Side-chain choices in a minibinder for neurotrophin-3

How does a small protein hold on to a surface made mostly of beta strands? This site on human neurotrophin-3 mixes aromatic and aliphatic side chains with charged groups and exposed backbone, so a partner must cover greasy patches while accommodating their polar neighbours. The structures and binding outcomes here are all predictions, with no affinity measurements behind them.

Here is the target: YAEHKSHRGEYSVCDSESLWVTDKSSAIDIRGHQVTVLGEIKTGNSPVKQYFYETRCKEARPVKNGCRGIDDKHWNSQCKTSQTYVRALTSENNKLVGWRWIRIDTSCVCALSRKIGRT

And here is the starting binder, 92 residues long: GIEKNSPPIGLIYKGKLYLVILGELVKEDGNTYTDVEVRAPGKKAKRQRVRVKDKKAEVVESDSDGKASLPILFQDGDKLYPVQLKLDDDDQ

Predicted structure:
């Protein structure tokens, strides 16, 4: 029974988890600067709270030698969290409140590099 | 316009989670416009357009037609203006 026969389903190369981040207080913006993330948008008596849905790797090595299903004789492999940008209400130096593009975790991907020592 | 692959932020208002995507600012005819996509709980995402004119932000086009609203701040230059984003009414 071959491991990659798909009559029982597909296998994930990396495991990820997704969660609502409810307490983000700082982030890196598109310019590479640290900004303060506002937890609330204050527009009256009922505040609007700012949350972010993020996806990250559960672990860098789901199996002993890295990602699942990778030939570990020829490849180093590791699951890595990748980022994207989302527009969020932020401040810089406690003064410049505005909507800025900030990095959030968005996926988990397998990164490969060749092993050294074989031709 | 709104970038199709842009992830939403989550805005919690009166115990409900709204998924919101703010588009880029577009200058037209001396006014600032932004497209906004809002998804209320259990509803489809719906688009609306906010205009900032004469130091006032307001919804000028909307796929939502209800009386309920989601308050937010919209930016024009270095200033923020309040606007009530339109939501579909709940029938409960």
């Amino acid at each position: 029974y071959a491991e990659h026969k798909s009559h029982r389903g597909e296998y994930s190369v990396c495991d990820s988890e997704s969660l609502w981040v409810t307490d983000k207080s700082s982030a890196i913006d598109i310019r590479g600067h640290q900004v303060t993330v506002l937890g609330e948008i204050k527009t009256g008596n009922s505040p609007v709270k700012q949350y972010f849905y993020e996806t990250r790797c559960k672990e860098a090595r789901p199996v002993k030698n890295g990602c699942r299903g990778i030939d570990d004789k020829h490849w180093n492999s590791q699951c890595k969290t990748s980022q994207t940008y989302v527009r969020a209400l932020t401040s810089e130096n406690n003064k410049l409140v505005g909507w800025r593009w900030i990095r959030i975790d968005t996926s988990c991907v397998c990164a490969l590099s060749r092993k050294i020592g074989r031709t | 316009g709104i970038e199709k692959n842009s992830p939403p932020i989550g805005l919690i208002y009166k115990g409900k989670l709204y998924l919101v995507i703010l588009g880029e600012l577009v200058k037209e005819d001396g006014n600032t416009y932004t497209d906004v996509e809002v998804r209320a709980p259990g509803k489809k995402a719906k688009r609306q357009r906010v205009r900032v004119k004469d130091k006032k932000a307001e919804v000028v086009e909307s796929d939502s037609d209800g009386k309920a609203s989601l308050p937010i701040l919209f930016q024009d230059g270095d200033k923020l203006y309040p606007v009530q984003l339109k939501l579909d009414d709940d029938d409960q």

The binder's first strand pairs with a target strand, its G10 and I12 making backbone hydrogen bonds to target Y51 and K49. Its second strand covers target W20 and W99, while its seventh lies against target I41, T43, V48 and W99. Each trial modifies the best design so far and is compared with it.

We begin with Q75K, which greatly weakens predicted affinity. In the binder's seventh strand, Q75 hydrogen-bonds to the backbone of target W99; with lysine there, the binder cannot be placed reliably. The long, positively charged side chain may suit this spot poorly, though there are no trustworthy new contacts to show why. Glutamine stays.

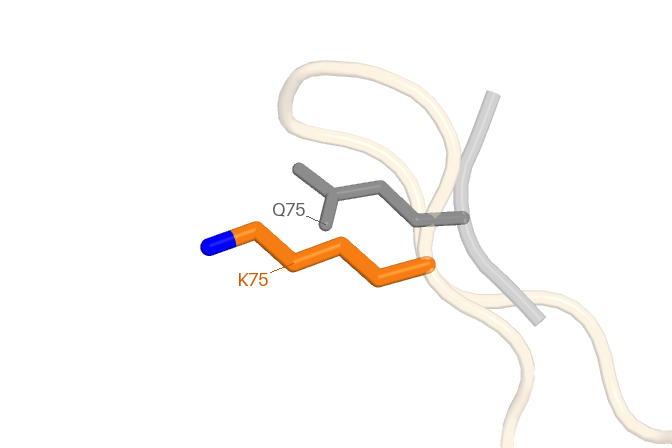
Q75K, with the old binder laid onto the new pose, the old side chain gray and the new orange; target residues, blue in these close-ups, are too distant to be drawn here. These views use one predicted model apiece and draw its polar contacts as dashes; the text goes by what most predictions agree on, which may be fewer bonds.

If the binder takes on P71F, its engagement with the target will likely be severely impaired. P71, also in the seventh strand, rests against target V48, and the variant has no dependable bound arrangement. Perhaps the phenyl ring is too bulky, or proline's constraint on the backbone matters. We keep proline.

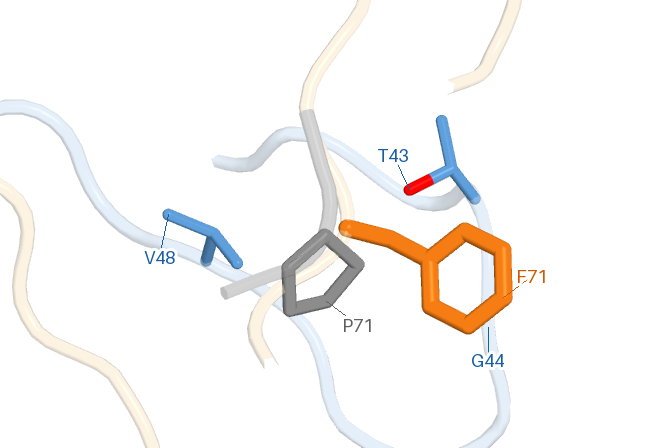
P71F, with target T43, G44 and V48.

So here's the deal with L73E: it is predicted to bind about the same. Like leucine, glutamate at this seventh-strand position touches target I41 and T43 and makes a backbone hydrogen bond to target W99. Binder I72 loses contact with that tryptophan, while binder E3 and L70 gain contacts. A hydrophobic side chain seems optional here, but the substitution is not adopted.

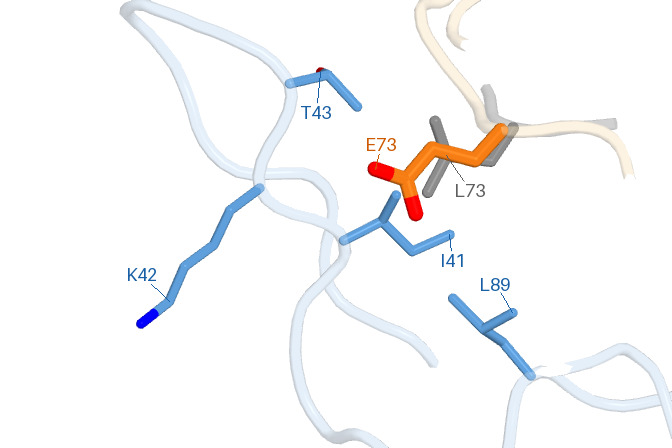
L73E, with target I41, K42, T43 and L89.

Next comes L17F/E24Y/L80Y, which weakens computed affinity. In the binder's second strand, F17 keeps the contact with target W20 and adds target Y51. Loop residue 24 goes from grazing target R87 to lying against target W101, and binder Y80 meets target V97 as leucine did. Despite other gains, binder P7 leaves target T84 and binder Q75 loses its hydrogen bond. The cost cannot be assigned to any one substitution, and all are dropped.

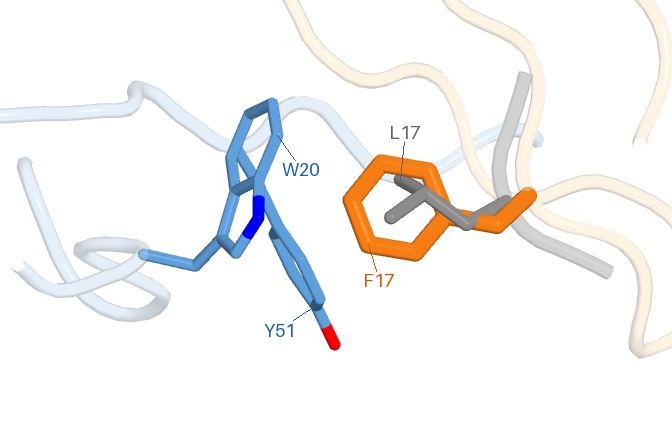
L17F, with target W20 and Y51.

With I9M/L11N/L25D, engagement will likely be greatly impaired. In the binder's first strand, I9 covers target F52 and L11 covers target V48 and Q50, while loop residue L25 has no lasting contact. The variant yields no convincing complex. Putting polar asparagine against a valine could be responsible, but so could either companion substitution. The starting design stands.

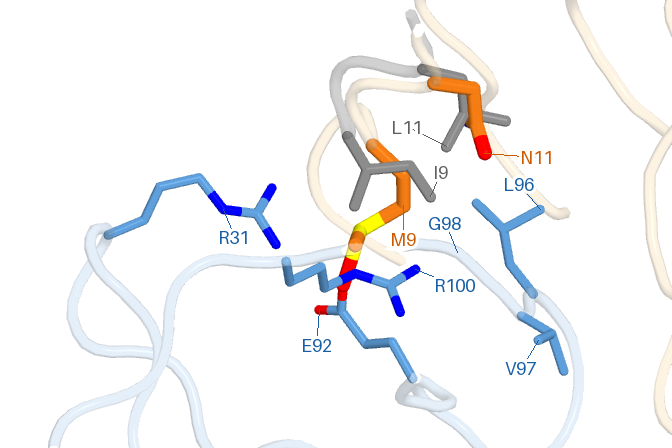
I9M and L11N, with the old binder laid onto the new pose, near target R31, E92, L96, V97, G98 and R100.

As for the L73A variant, it is expected to bind about as well as before. Alanine gives up leucine's contacts with target I41 and T43 but keeps the backbone bond to target W99. Binder F74 comes against that tryptophan as binder I72 and Q75 lose their interactions with it. Together with the glutamate result, this suggests that position 73 contributes mainly through its backbone. Leucine remains.

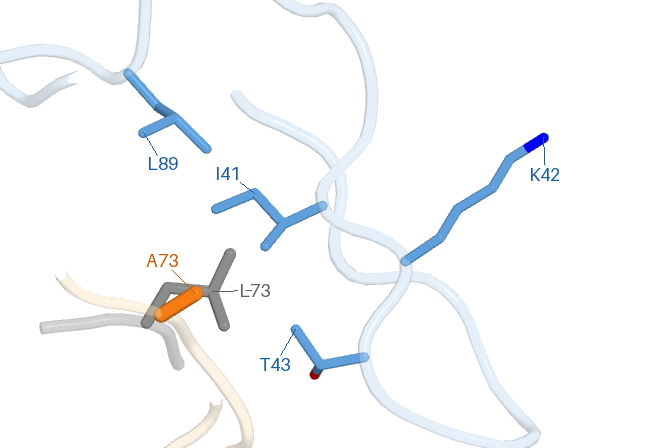
L73A, with target I41, K42, T43 and L89.

The combination I12W/L22E/I72N sharply lowers predicted affinity. Beforehand, binder I12 lies against target K49 and Y51, and binder L22 and I72 both touch target W99. Afterwards, the binder's placement is uncertain. Polar groups are plausibly poor replacements for the hydrocarbon around that indole ring, although bulk at position 12 could also hurt. None is retained.

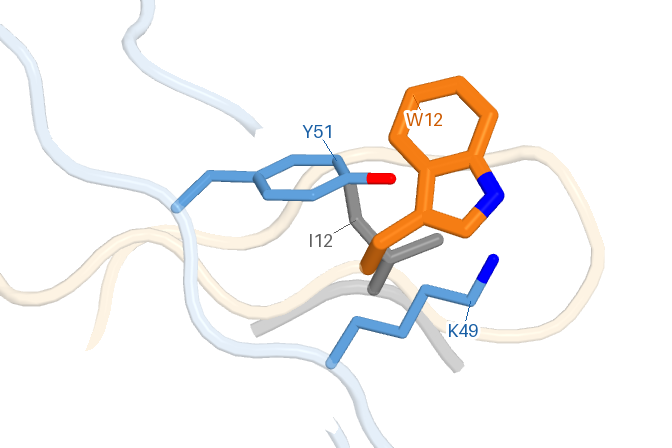
I12W, with target K49 and Y51.

If the binder takes on I12E, its engagement will likely be greatly enhanced. This first-strand residue keeps its backbone bond to target K49, though it no longer packs against it. It still lies against target Y51, and now hydrogen-bonds to it too. A tyrosine offers both a ring and a hydroxyl, and glutamate can meet them with its methylenes and its polar tip, which probably explains the gain. This becomes the best design so far.

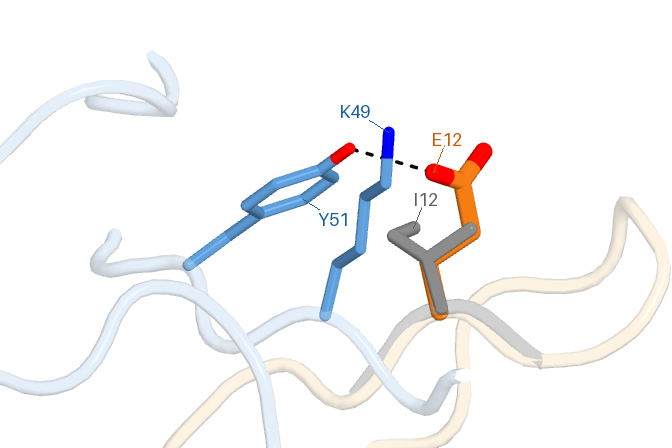
I12E, with target K49 and Y51.

Here's the story with Y13F/L22M/G77D: it is predicted to bind slightly better. Binder F13 keeps tyrosine's contacts with target S46 and V48, M22 takes over from leucine against target W99, and loop position 77 still has no stable partner. Elsewhere, binder I9 reaches target Q50, and binder E24 forms a salt bridge with target R87 and touches target W101. The small benefit may thus be indirect, and no single substitution can claim it. All three are carried forward.

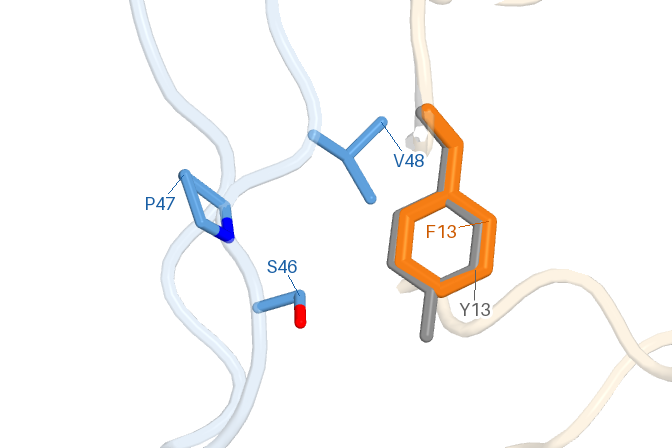
Y13F, with target S46, P47 and V48.

Now consider P7F/F13Y/G23T, which weakens modelled affinity. In a binder loop, F7 adds target I104 to proline's partners, target T84 and V86. Binder Y13 keeps the same neighbours, and T23 preserves glycine's backbone bond to target R87. Although binder I2 gains contacts, binder S6 leaves target W101, I9 leaves target Q50, and the E24 salt bridge disappears. Larger loop residues may be shifting their surroundings. The set is left behind.

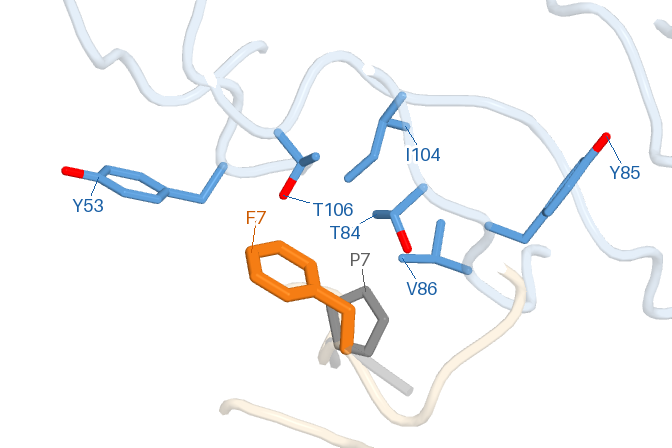
P7F, with target Y53, T84, Y85, V86, I104 and T106.

Give the binder L17Y/M22Y/P71F, and engagement will likely be severely impaired. The original residues touch target W20, W99 and V48, respectively, but with aromatic rings at all three positions no reliable binding geometry emerges. P71F was very damaging alone, so it is the natural suspect, though that does not clear the tyrosines. The best design so far is unchanged.

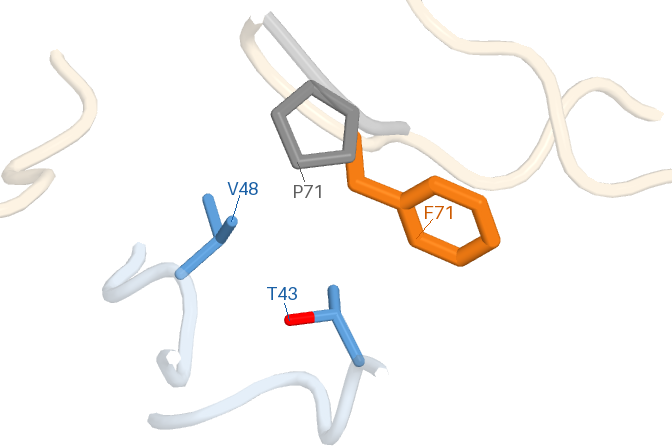
P71F, with target T43 and V48.

The E3P variant, for its part, is predicted to bind better. In the binder's N-terminal loop, glutamate only brushes target W101, whereas proline settles against it. Proline rings often stack well on aromatic faces, and a stiffer loop may also help. Binder E24 exchanges its salt bridge with target R87 for a packing contact, so that charge pair appears dispensable. We carry E3P forward.

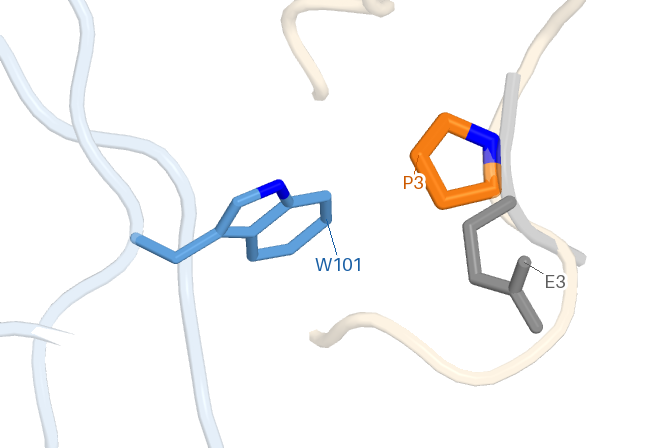
E3P, with target W101.

A note on P7L: it leaves predicted affinity about where it was. Binder P7 sits against target T84 and V86, while leucine only skims these and target T106. Binder S6 loses its contact with target W101, and binder E24 loses both its hydrogen bond to that residue and its packing against target R87. The contacts do not explain why these losses cost so little. Proline stays.

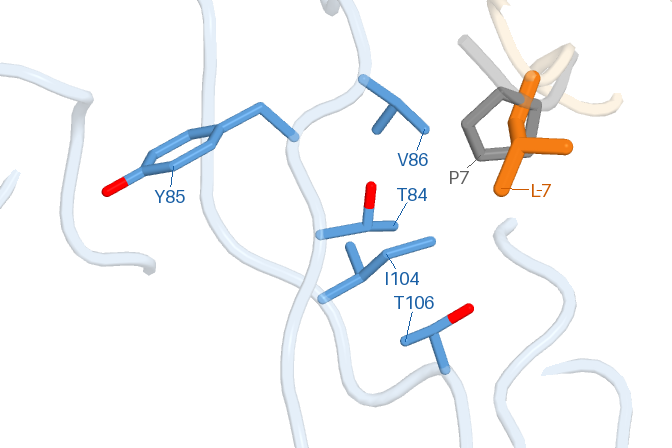
P7L, with target T84, Y85, V86, I104 and T106.

If the binder takes on S6Y/E24L/Q75T, engagement will likely be preserved. Binder Y6 adds target Y85 to serine's contact with target W101. Binder L24 still touches target R87 and W101, but without glutamate's hydrogen bond. At binder position 75, threonine trades the bond to the target W99 backbone for contact with target V97 and G98. Added packing may offset the lost hydrogen bonds, so glutamine is not essential in this company. The set is not adopted.

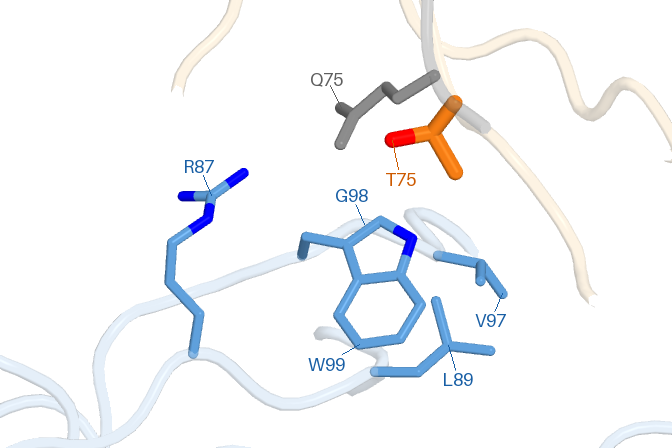
Q75T, with target R87, L89, V97, G98 and W99.

So what about E12Q? It is expected to bind about the same. Glutamine reproduces glutamate's backbone pairing with target K49, along with its packing and hydrogen bond to target Y51, while binder D78, L80 and P82 pick up contacts elsewhere. Since a neutral amide serves as well, the advantage over isoleucine probably comes from hydrogen bonding more than from attraction to the target's lysine. We keep glutamate.

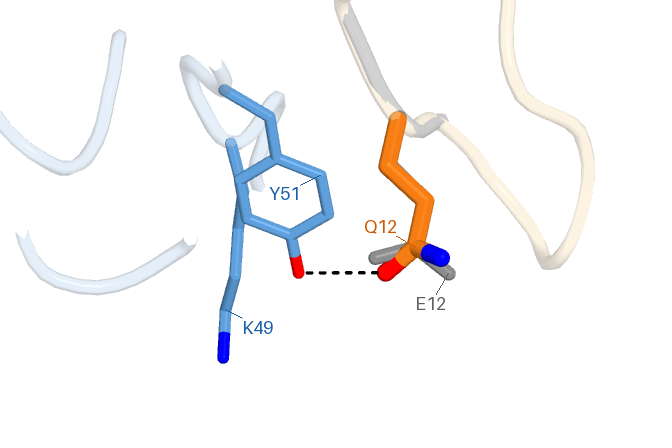
E12Q, with target K49 and Y51.

Turning to P7F/I9L/S69L, this set weakens predicted affinity. Binder F7 keeps target T84 but swaps target V86 for I104. Binder L9 keeps target Q50, F52 and W99 but swaps target V86 for A88, and binder position 69 makes no sustained contact either way. Binder P3 and S6 both leave target W101, and binder E12 loses its hydrogen bond to target Y51. Undoing interactions that accompanied earlier gains may explain the decline, and the set is dropped.

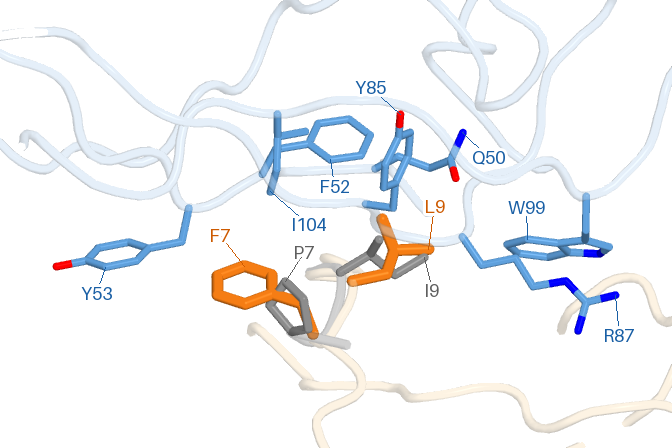
I9L and P7F, with target Q50, F52, Y53, Y85, R87, W99 and I104.

The best design overall therefore carries E3P/I12E/Y13F/L22M/G77D, and it is predicted to bind far better than the start, with a confidently modelled interface.

Its sequence is: GIPKNSPPIGLEFKGKLYLVIMGELVKEDGNTYTDVEVRAPGKKAKRQRVRVKDKKAEVVESDSDGKASLPILFQDDDKLYPVQLKLDDDDQ

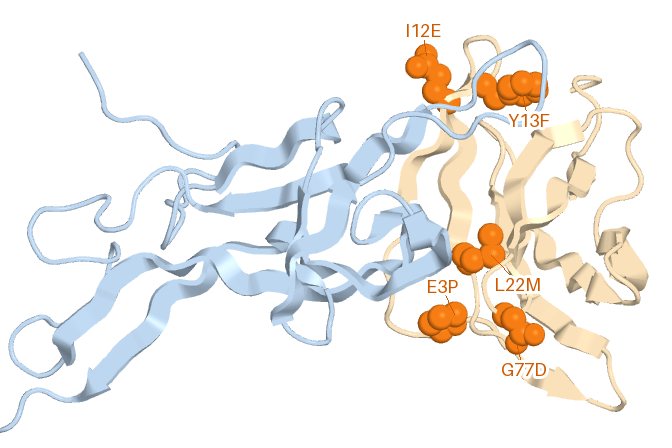
The whole final complex, with the target pale blue, the binder pale orange and the side chains that differ from the start as orange spheres.

What, then, does this target want? The predictions favor a binder whose positions 10 and 12 pair with the backbone of target Y51 and K49, with hydrophobic residues at binder positions 9, 11 and 13. The clearest preference is at binder position 12, for glutamate or glutamine that can both lie against target Y51 and hydrogen-bond to it. Proline at binder position 3 suits target W101. The favored design also keeps nonpolar side chains at 17 and 19 over target W20, and at 22 and 72 over target W99, although none of these was varied alone. Binder position 73 tolerates quite different side chains, each keeping its backbone bond.

The predictions argue against phenylalanine at binder position 71 and lysine at 75. More tentatively, since the evidence comes from combinations, they discourage phenylalanine at 7 and polar replacements at 11, 22 and 72. Overall, they favor compact cover for the target's tryptophans and a polar partner for its Y51 over simply adding large rings.